# Fitting a nanobody to a DUF3263 protein

An aspartate sits in a short loop just past the end of a helix, its negative charge next to a stretch of leucines, alanines and arginines. It marks our site on the target, a DUF3263 domain-containing protein from Rhodococcus sp. 4CII.

Target sequence: MDMSRVDGFDSSMLEFARRWLPFGGPRAGDILVEFGMTVTQYELRLLALIDSTDSRTMPEADRAKLRAQLVERDSNRRPHLAQP

The binder is a 116-residue nanobody, numbered sequentially rather than by an antibody scheme.

Starting sequence: QVQLVESGGGLVQPGGRLRLSCAASGFTSRPILMQWYRQSPGTERELVAAILTRSGLTDYGDSVKGRFTISRDNAKTTVYLEMNSLKPEDTATYYCSARHSYQRYWGRGTQVTVSS

Predicted starting complex, target first:
Amino acid sequence: MDMSRVDGFDSSMLEFARRWLPFGGPRAGDILVEFGMTVTQYELRLLALIDSTDSRTMPEADRAKLRAQLVERDSNRRPHLAQP
Amino acid sequence: QVQLVESGGGLVQPGGRLRLSCAASGFTSRPILMQWYRQSPGTERELVAAILTRSGLTDYGDSVKGRFTISRDNAKTTVYLEMNSLKPEDTATYYCSARHSYQRYWGRGTQVTVSS
């Protein structure tokens, strides 16, 4: 099992994301203060963490809700500006 | 080098089925997310389906849930969109998209027309 993919920093990000889940996610200012990241950096790193196979880091229902939220937010950010 | 190539579009009757394919090549590492979007003239591009490339977990837009299925092959080089119970409202250009290293990549699209 690759437990190194979910270290203390990654666990902090997941816990933070879970806390904000009922509220539609954290604001950009909260992300910057807590992690020094832009919203895009934070959300894409979270998607990568969710894609990892460590079921002990978050209940499946919360993980599914967070995934759907992150995918939706990513799709709204750039879909009509990235024309082929 | 990066290339996304869609195929499988066409004309189909309402209630019909189609299967779209997206062949991805040229990525130096696995994209974190692959997606299908669609766009009709005069509308904004909308997300249809998404798949996380490592786990295979999926999400769908509300308008296609239960009718469309996104999947990938075992080699993770091709992503599919299986479209069932097609409606005239599904008529659009369908685009494959990949999210890699904070960049979004697009295919050129394939046309789906649902008409009697």
């Amino acid at each position: 099992m690759d437990m190194s993919r979910v270290d203390g920093f990654d666990s902090s990000m997941l816990e933070f994301a879970r806390r904000w889940l009922p509220f539609g996610g954290p604001r950009a200012g909260d992300i910057l203060v807590e992690f020094g990241m832009t919203v895009t950096q934070y959300e894409l790193r979270l998607l990568a963490l969710i894609d990892s196979t460590d079921s002990r880091t978050m209940p499946e229902a919360d993980r599914a809700k967070l995934r759907a939220q992150l995918v939706e937010r990513d799709s709204n950010r750039r879909p009509h500006l990235a024309q082929p | 080098q990066v290339q996304l190539v869609e195929s499988g579009g066409g004309l189909v009757q309402p209630g019909g089925r189609l299967r779209l394919s997206c062949a991805a090549s040229g990525f130096t590492s696995r994209p974190i997310l692959m997606q299908w979007y669609r766009q009709s003239p005069g509308t904004e591009r909308e997300l249809v389906a998404a798949i996380l490339t490592r786990s295979g977990l999926t999400d769908y837009g509300d308008s296609v849930k239960g009718r469309f299925t996104i999947s990938r092959d075992n080699a993770k080089t091709t992503v599919y969109l299986e479209m069932n119970s097609l409606k005239p409202e599904d008529t659009a250009t369908y685009y494959c998209s990949a999210r890699h290293s904070y960049q979004r990549y697009w295919g050129r699209g394939t046309q789906v027309t649902v008409s009697s």

All structures and binding effects here are computed rather than measured, and the predictions may be mistaken.

At the start, the binder's CDR2 loop meets that aspartate, target D51, along with R67 and A68. CDR3 reaches target L44 and D74, while framework residues rest against target S75 and P79. Each design changes the reference, meaning the best binder so far.

## L33F, S55Y and L57W

In CDR1, L33 grazes target V71 and D74. In CDR2, S55 hydrogen-bonds to target D51 and L57 leans on target R67. Making all three aromatic hurts predicted binding badly. No reliable pose emerges, perhaps because the rings crowd the interface.

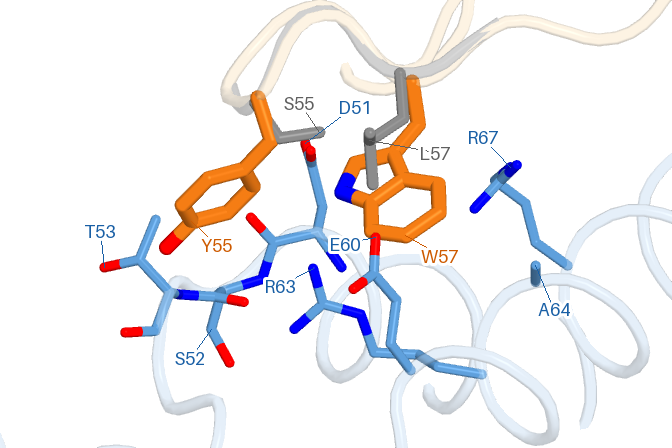
S55Y and L57W overlaid on the reference pose near target D51 and R67, with old side chains gray, new ones orange and target residues blue. These views use one predicted model apiece and draw its polar contacts as dashes; the description keeps to bonds found in a majority of the models.

## I32V

I32 in CDR1 only brushes target L44, L47, A48 and D51. With valine, the modelled interaction loses much of its strength against the reference. The binder cannot be placed confidently, and such light contacts hardly explain why one carbon matters so much.

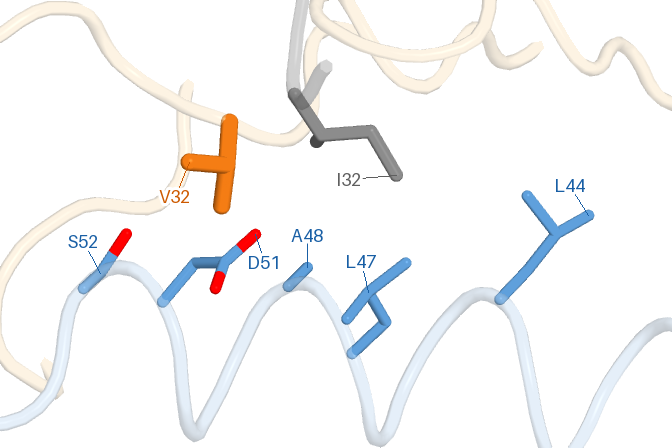
I32V near target L44, L47 and A48.

## L52N, D59N and Y102Q

In CDR2, L52 touches target D51 and R67, while D59 forms a salt bridge with R67 and touches A68. Y102 in CDR3 covers target L44. Swapping in amides appears highly detrimental to predicted binding. The pose becomes uncertain, plausibly because nonpolar surface and a charge pair go together.

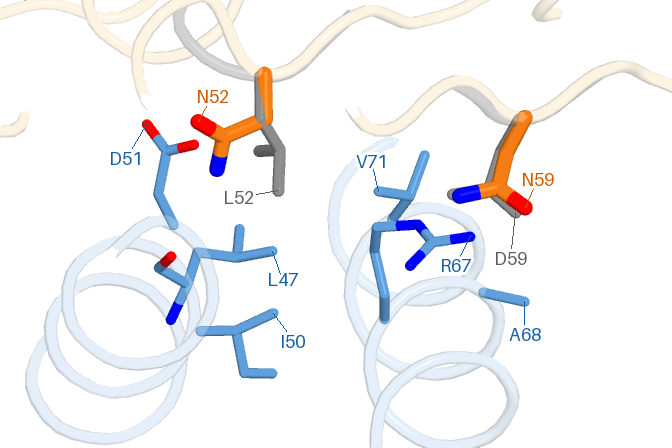
L52N and D59N overlaid on the reference pose near target D51, R67 and A68.

## L52F, S55M and R104K

L52 and S55 both meet target D51, and R104 in CDR3 binds the side chain and backbone of target D74. Once these changes are introduced, the predicted interaction strengthens, and this design becomes the reference.

F52 keeps target D51 and R67 and adds L47, I50 and V71. M55 retains a backbone hydrogen bond to D51 and touches target S52. K104 holds D74 as arginine did, though binder D59 loses its salt bridge. The ring's wider nonpolar contact is a likely contributor, but no change is isolated.

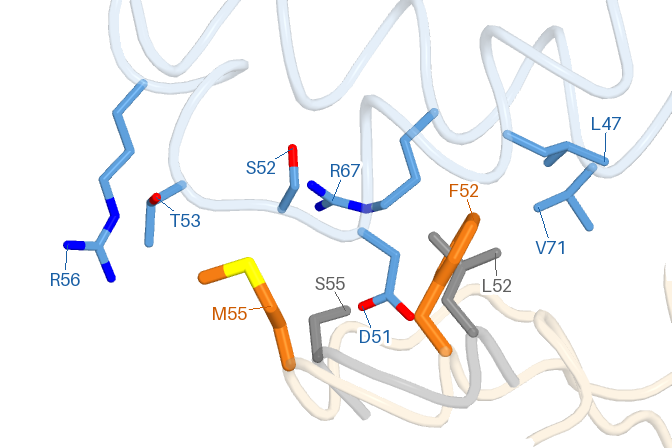
L52F and S55M near target L47, D51, S52, R67 and V71.

## I32V, F52T and R54N

I32 now rests on target L47 and A48, F52 spans target L47 to V71, and the backbone of R54 in CDR2 bonds to target D51. Shrinking all three sharply reduces computed binding. There is no dependable pose, and I32V was already costly alone.

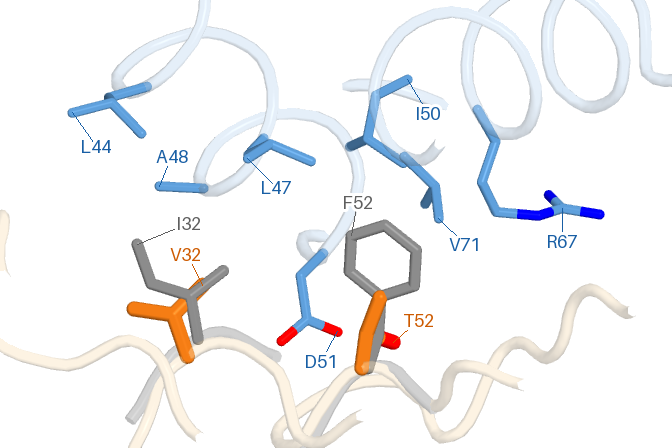
F52T and I32V overlaid on the reference pose near target L47, A48 and V71.

## T53I, M55S and Y102G

T53 in CDR2 skims target D51, M55 contacts target D51 and S52, and Y102 touches target T40, L44, Q83 and P84. This variant's predicted interaction falls far below the reference. Its placement is unresolved; glycine gives up the tyrosine's packing, but any of the changes could be responsible.

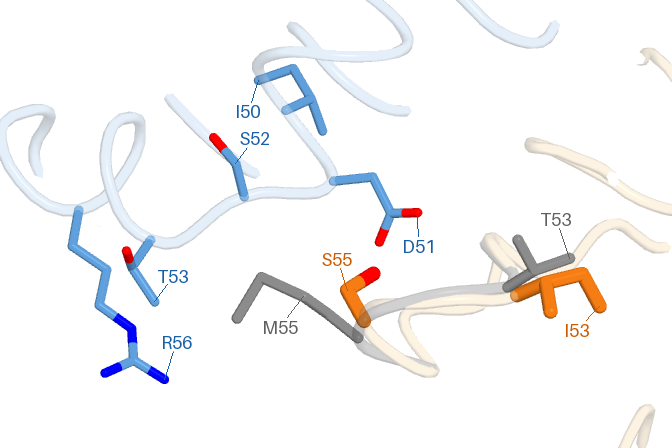
M55S and T53I overlaid on the reference pose near target D51 and S52.

## F52T, T53N and R54P

These consecutive residues all meet target D51, with F52 also reaching the nonpolar patch beside it. The trio looks very damaging to modelled binding, and no clear pose is found. Proline lacks a backbone NH and may reshape the loop, while threonine covers much less than a ring.

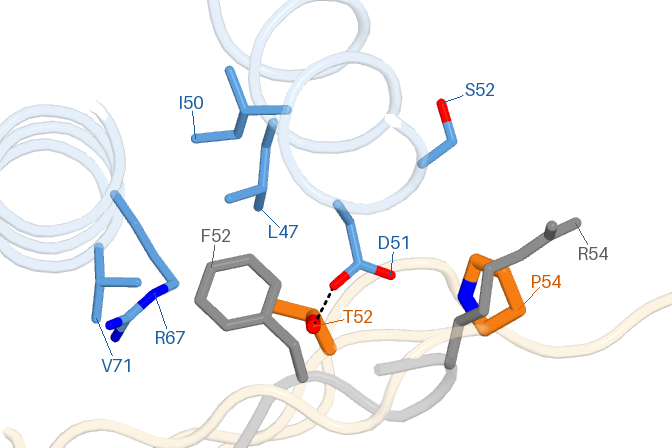
F52T and R54P near target L47, D51 and V71.

## F52N, M55S and R99Y

F52 and M55 flank target D51. R99 in CDR3 touches target L44 and pairs with D74, although it lies near the like-charged R77. With these changes, the predicted interaction weakens greatly. Docking is uncertain, so any relief from repulsion is probably outweighed by lost packing and charge pairing.

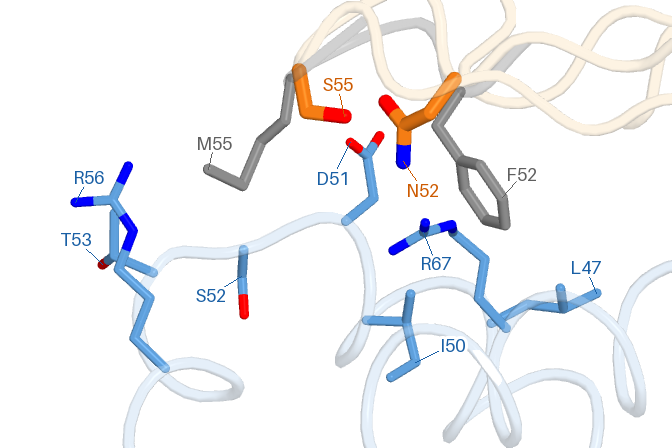
F52N and M55S overlaid on the reference pose near target L47, D51 and R67.

## L33R, G56S and L57E

L33 sits against target V71, G56 in CDR2 grazes target D51, and L57 touches target R67. The combination hurts computed binding severely, leaving no trustworthy pose. Glutamate ought to suit R67, so the trouble may be a charge against V71 or the loss of glycine's flexibility.

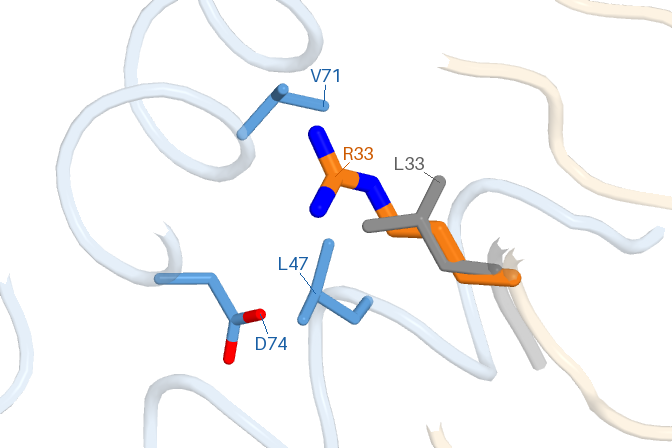
L33R overlaid on the reference pose near target L47, V71 and D74.

## I32L, D59P and S101T

I32 contacts target L47 and A48, D59 touches target A68, and S101 in CDR3 brushes target L44. The modelled interaction loses considerable strength against the reference. The pose is undefined, and proline, which could distort the backbone, is the most obvious suspect.

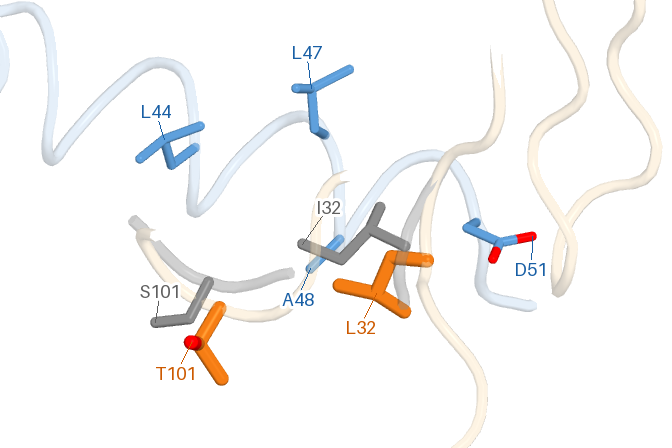
I32L and S101T overlaid on the reference pose near target L44, L47 and A48.

## L33A

This change trims the leucine lying against target V71. It appears strongly detrimental to predicted binding. With no settled pose, we can only infer that alanine leaves a gap or supports the neighboring loops less well.

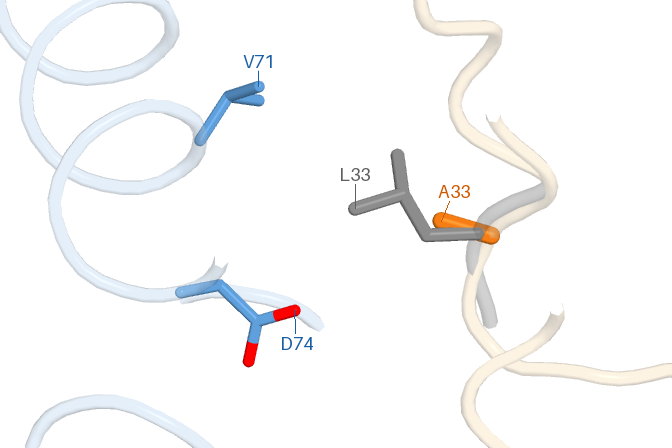
L33A overlaid on the reference pose near target V71 and D74.

## T53I

T53 makes only glancing contact with target D51. Once isoleucine replaces it, the computed interaction weakens drastically and the binder has no clear placement. The contacts don't explain this, though threonine may help shape CDR2.

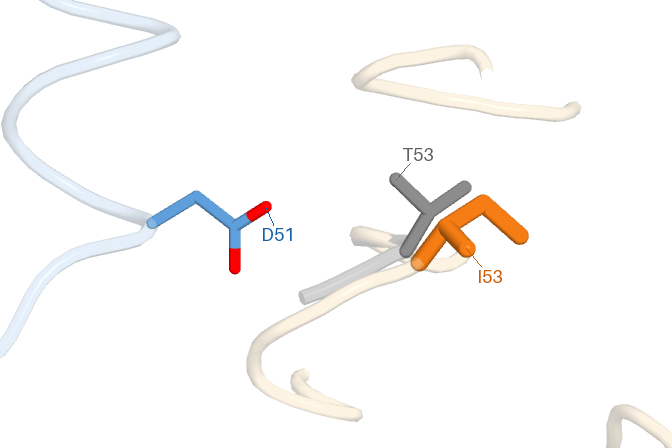
T53I overlaid on the reference pose near target D51.

## L33F

Here the leucine against target V71 grows into a ring, with nothing else changed. Predicted binding suffers heavily, and no credible pose remains. Since both smaller and larger side chains fare poorly, the position seems to need leucine's shape.

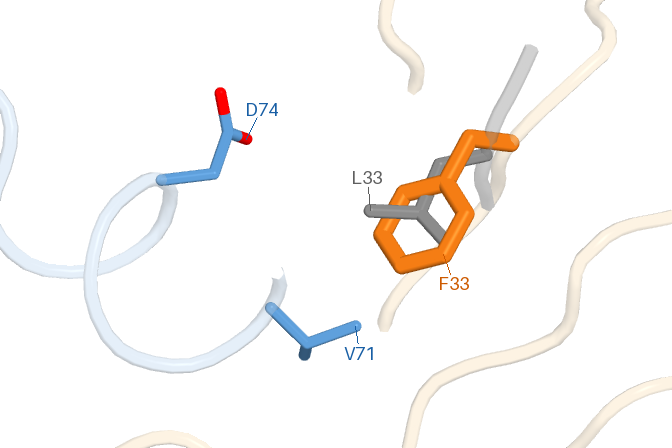
L33F overlaid on the reference pose near target V71 and D74.

## D59W

D59, no longer paired with target R67, touches only target A68. With tryptophan, the predicted interaction gains strength, making this design the reference.

W59 lies across target A68, V71 and E72 and hydrogen-bonds to E72. Tryptophan probably suits this spot because it offers both a broad face for the helix and an NH for the glutamate. As the sole change, it earns the credit.

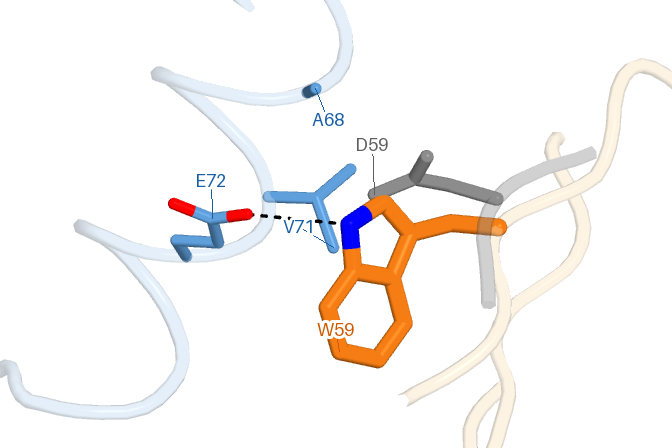
D59W near target A68, V71 and E72.

## Q35A, F52L and Y102F

Q35 in CDR1 skims target D74, F52 covers the patch that includes target V71, and Y102 touches target T40, Q41 and L44. Together, the changes appear detrimental to modelled binding.

A35 has no lasting contact, and L52 keeps its other neighbors but misses V71. F102 adds target P84, and binder T53 gains a backbone hydrogen bond to target D51. The shorter reach at 52 may outweigh these gains, though it is not tested alone.

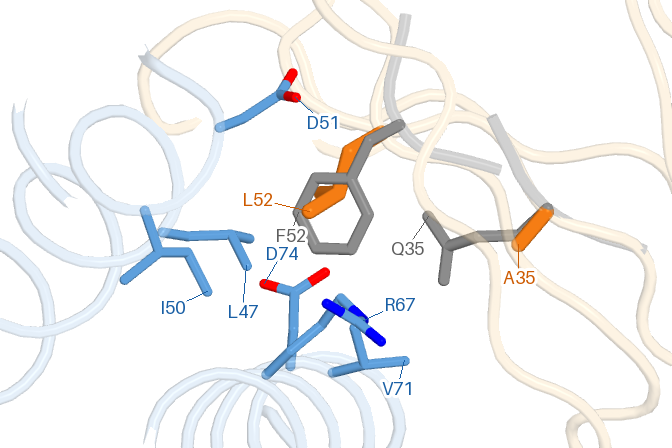
F52L and Q35A near target L47, V71 and D74.

## A50P, F52M and Y102R

A50 in CDR2 grazes target V71, F52 lies against it, and Y102 rests on target T40, Q41 and L44. After these changes, the predicted interaction weakens dramatically. The pose is unreliable, possibly because two rings are lost while proline constrains the backbone.

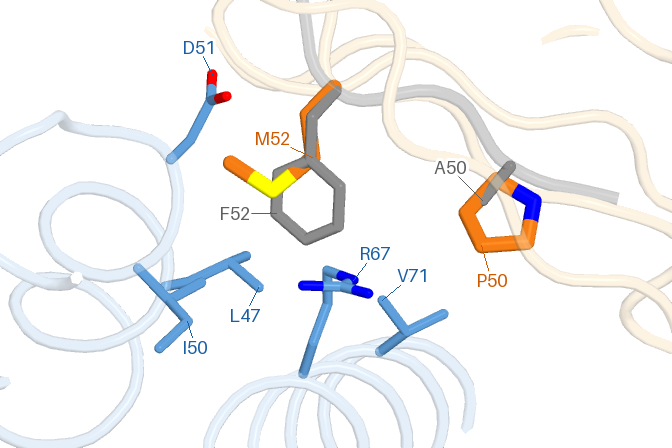
F52M and A50P overlaid on the reference pose near target L47, R67 and V71.

## I32L, L57D and K104R

I32 touches target L47 and A48, L57 leans on target R67, and K104 holds target D74. This set helps predicted binding and becomes the reference.

D57 forms salt bridges with target R63 and R67. L32 and R104 keep their predecessors' contacts, while binder L33 leaves target V71. The new charge pairing is an appealing explanation, but it is not isolated, and glutamate here was part of a much poorer design.

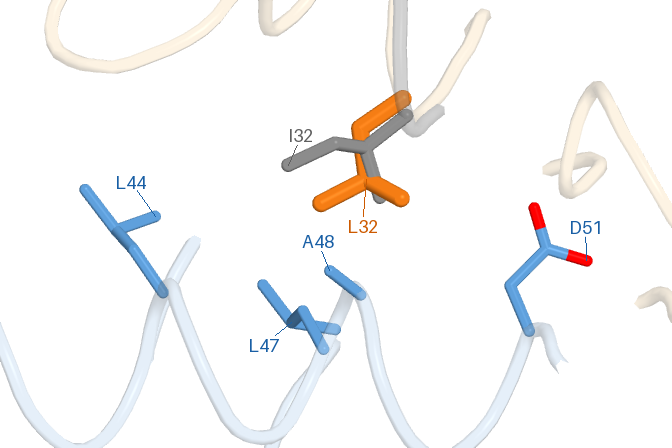
I32L near target L44, L47 and A48.

## L33P

L33 now sits against target L47. With proline, the computed interaction is far weaker than the reference and has no convincing pose. As with the other replacements here, leucine's fit is probably lost, and the backbone may also be strained.

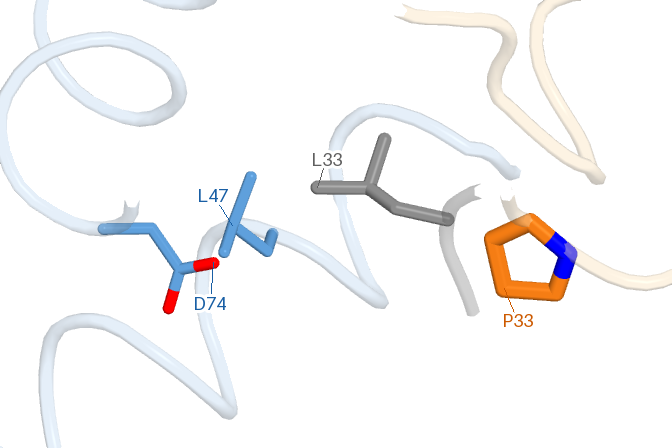
L33P overlaid on the reference pose near target L47 and D74.

## L32Y, S101G and R104F

L32 contacts target L47 and A48, S101 brushes target L44, and R104 grips target D74. These changes look highly unfavorable for predicted binding.

Y32 adds target D51, but G101 makes no stable contact and F104 merely grazes D74. Binder R30 also loses a salt bridge to D51, and Y102 slips off target T40. Losing charge pairs at both aspartates likely contributes.

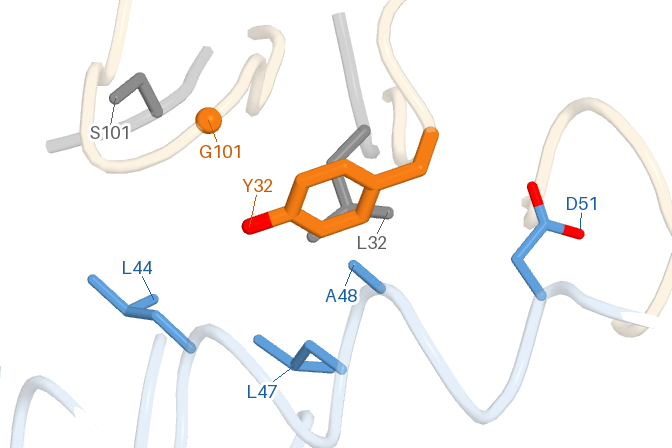
L32Y and S101G near target L44, L47, A48 and D51.

## What this target wants

The best design carries I32L, L52F, S55M, L57D and D59W, with position 104 back at arginine. It has a confidently modelled interface and is predicted to bind far better than the start.

Final sequence: QVQLVESGGGLVQPGGRLRLSCAASGFTSRPLLMQWYRQSPGTERELVAAIFTRMGDTWYGDSVKGRFTISRDNAKTTVYLEMNSLKPEDTATYYCSARHSYQRYWGRGTQVTVSS

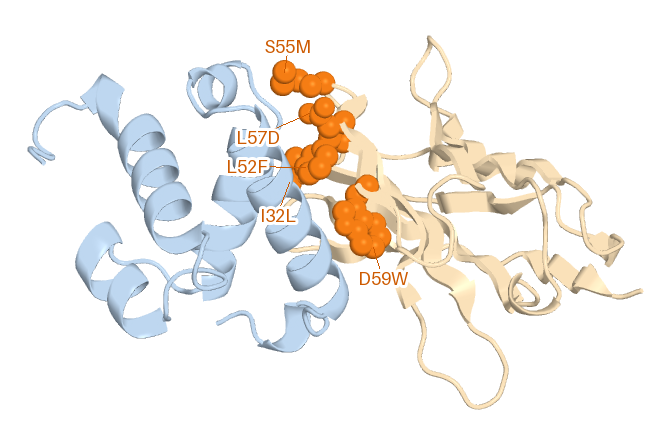
The final complex, with the target pale blue, the binder pale orange and side chains that differ from the start as orange spheres.

The predictions favor broad nonpolar contact along the target's helices. Binder F52 spans target L47, I50 and V71, L32 covers target L47 and A48, and Y102 rests by target L44. Tryptophan at 59, covering target A68 and V71 and bonding to E72, is the one gain shown in isolation.

Around that packing, they favor complementary polar groups. Target D51 takes backbone hydrogen bonds from binder R54 and M55 and a salt bridge from R30. Target D74 pairs with binder R99 and either arginine or lysine at 104, while target R63 and R67 meet binder D57.

They disfavor replacing binder L33, putting valine at 32 or putting isoleucine at 53, each costly alone. On weaker evidence from combined changes, they also argue against smaller side chains at 52, prolines in CDR2 and removing the positive charges that face target D74.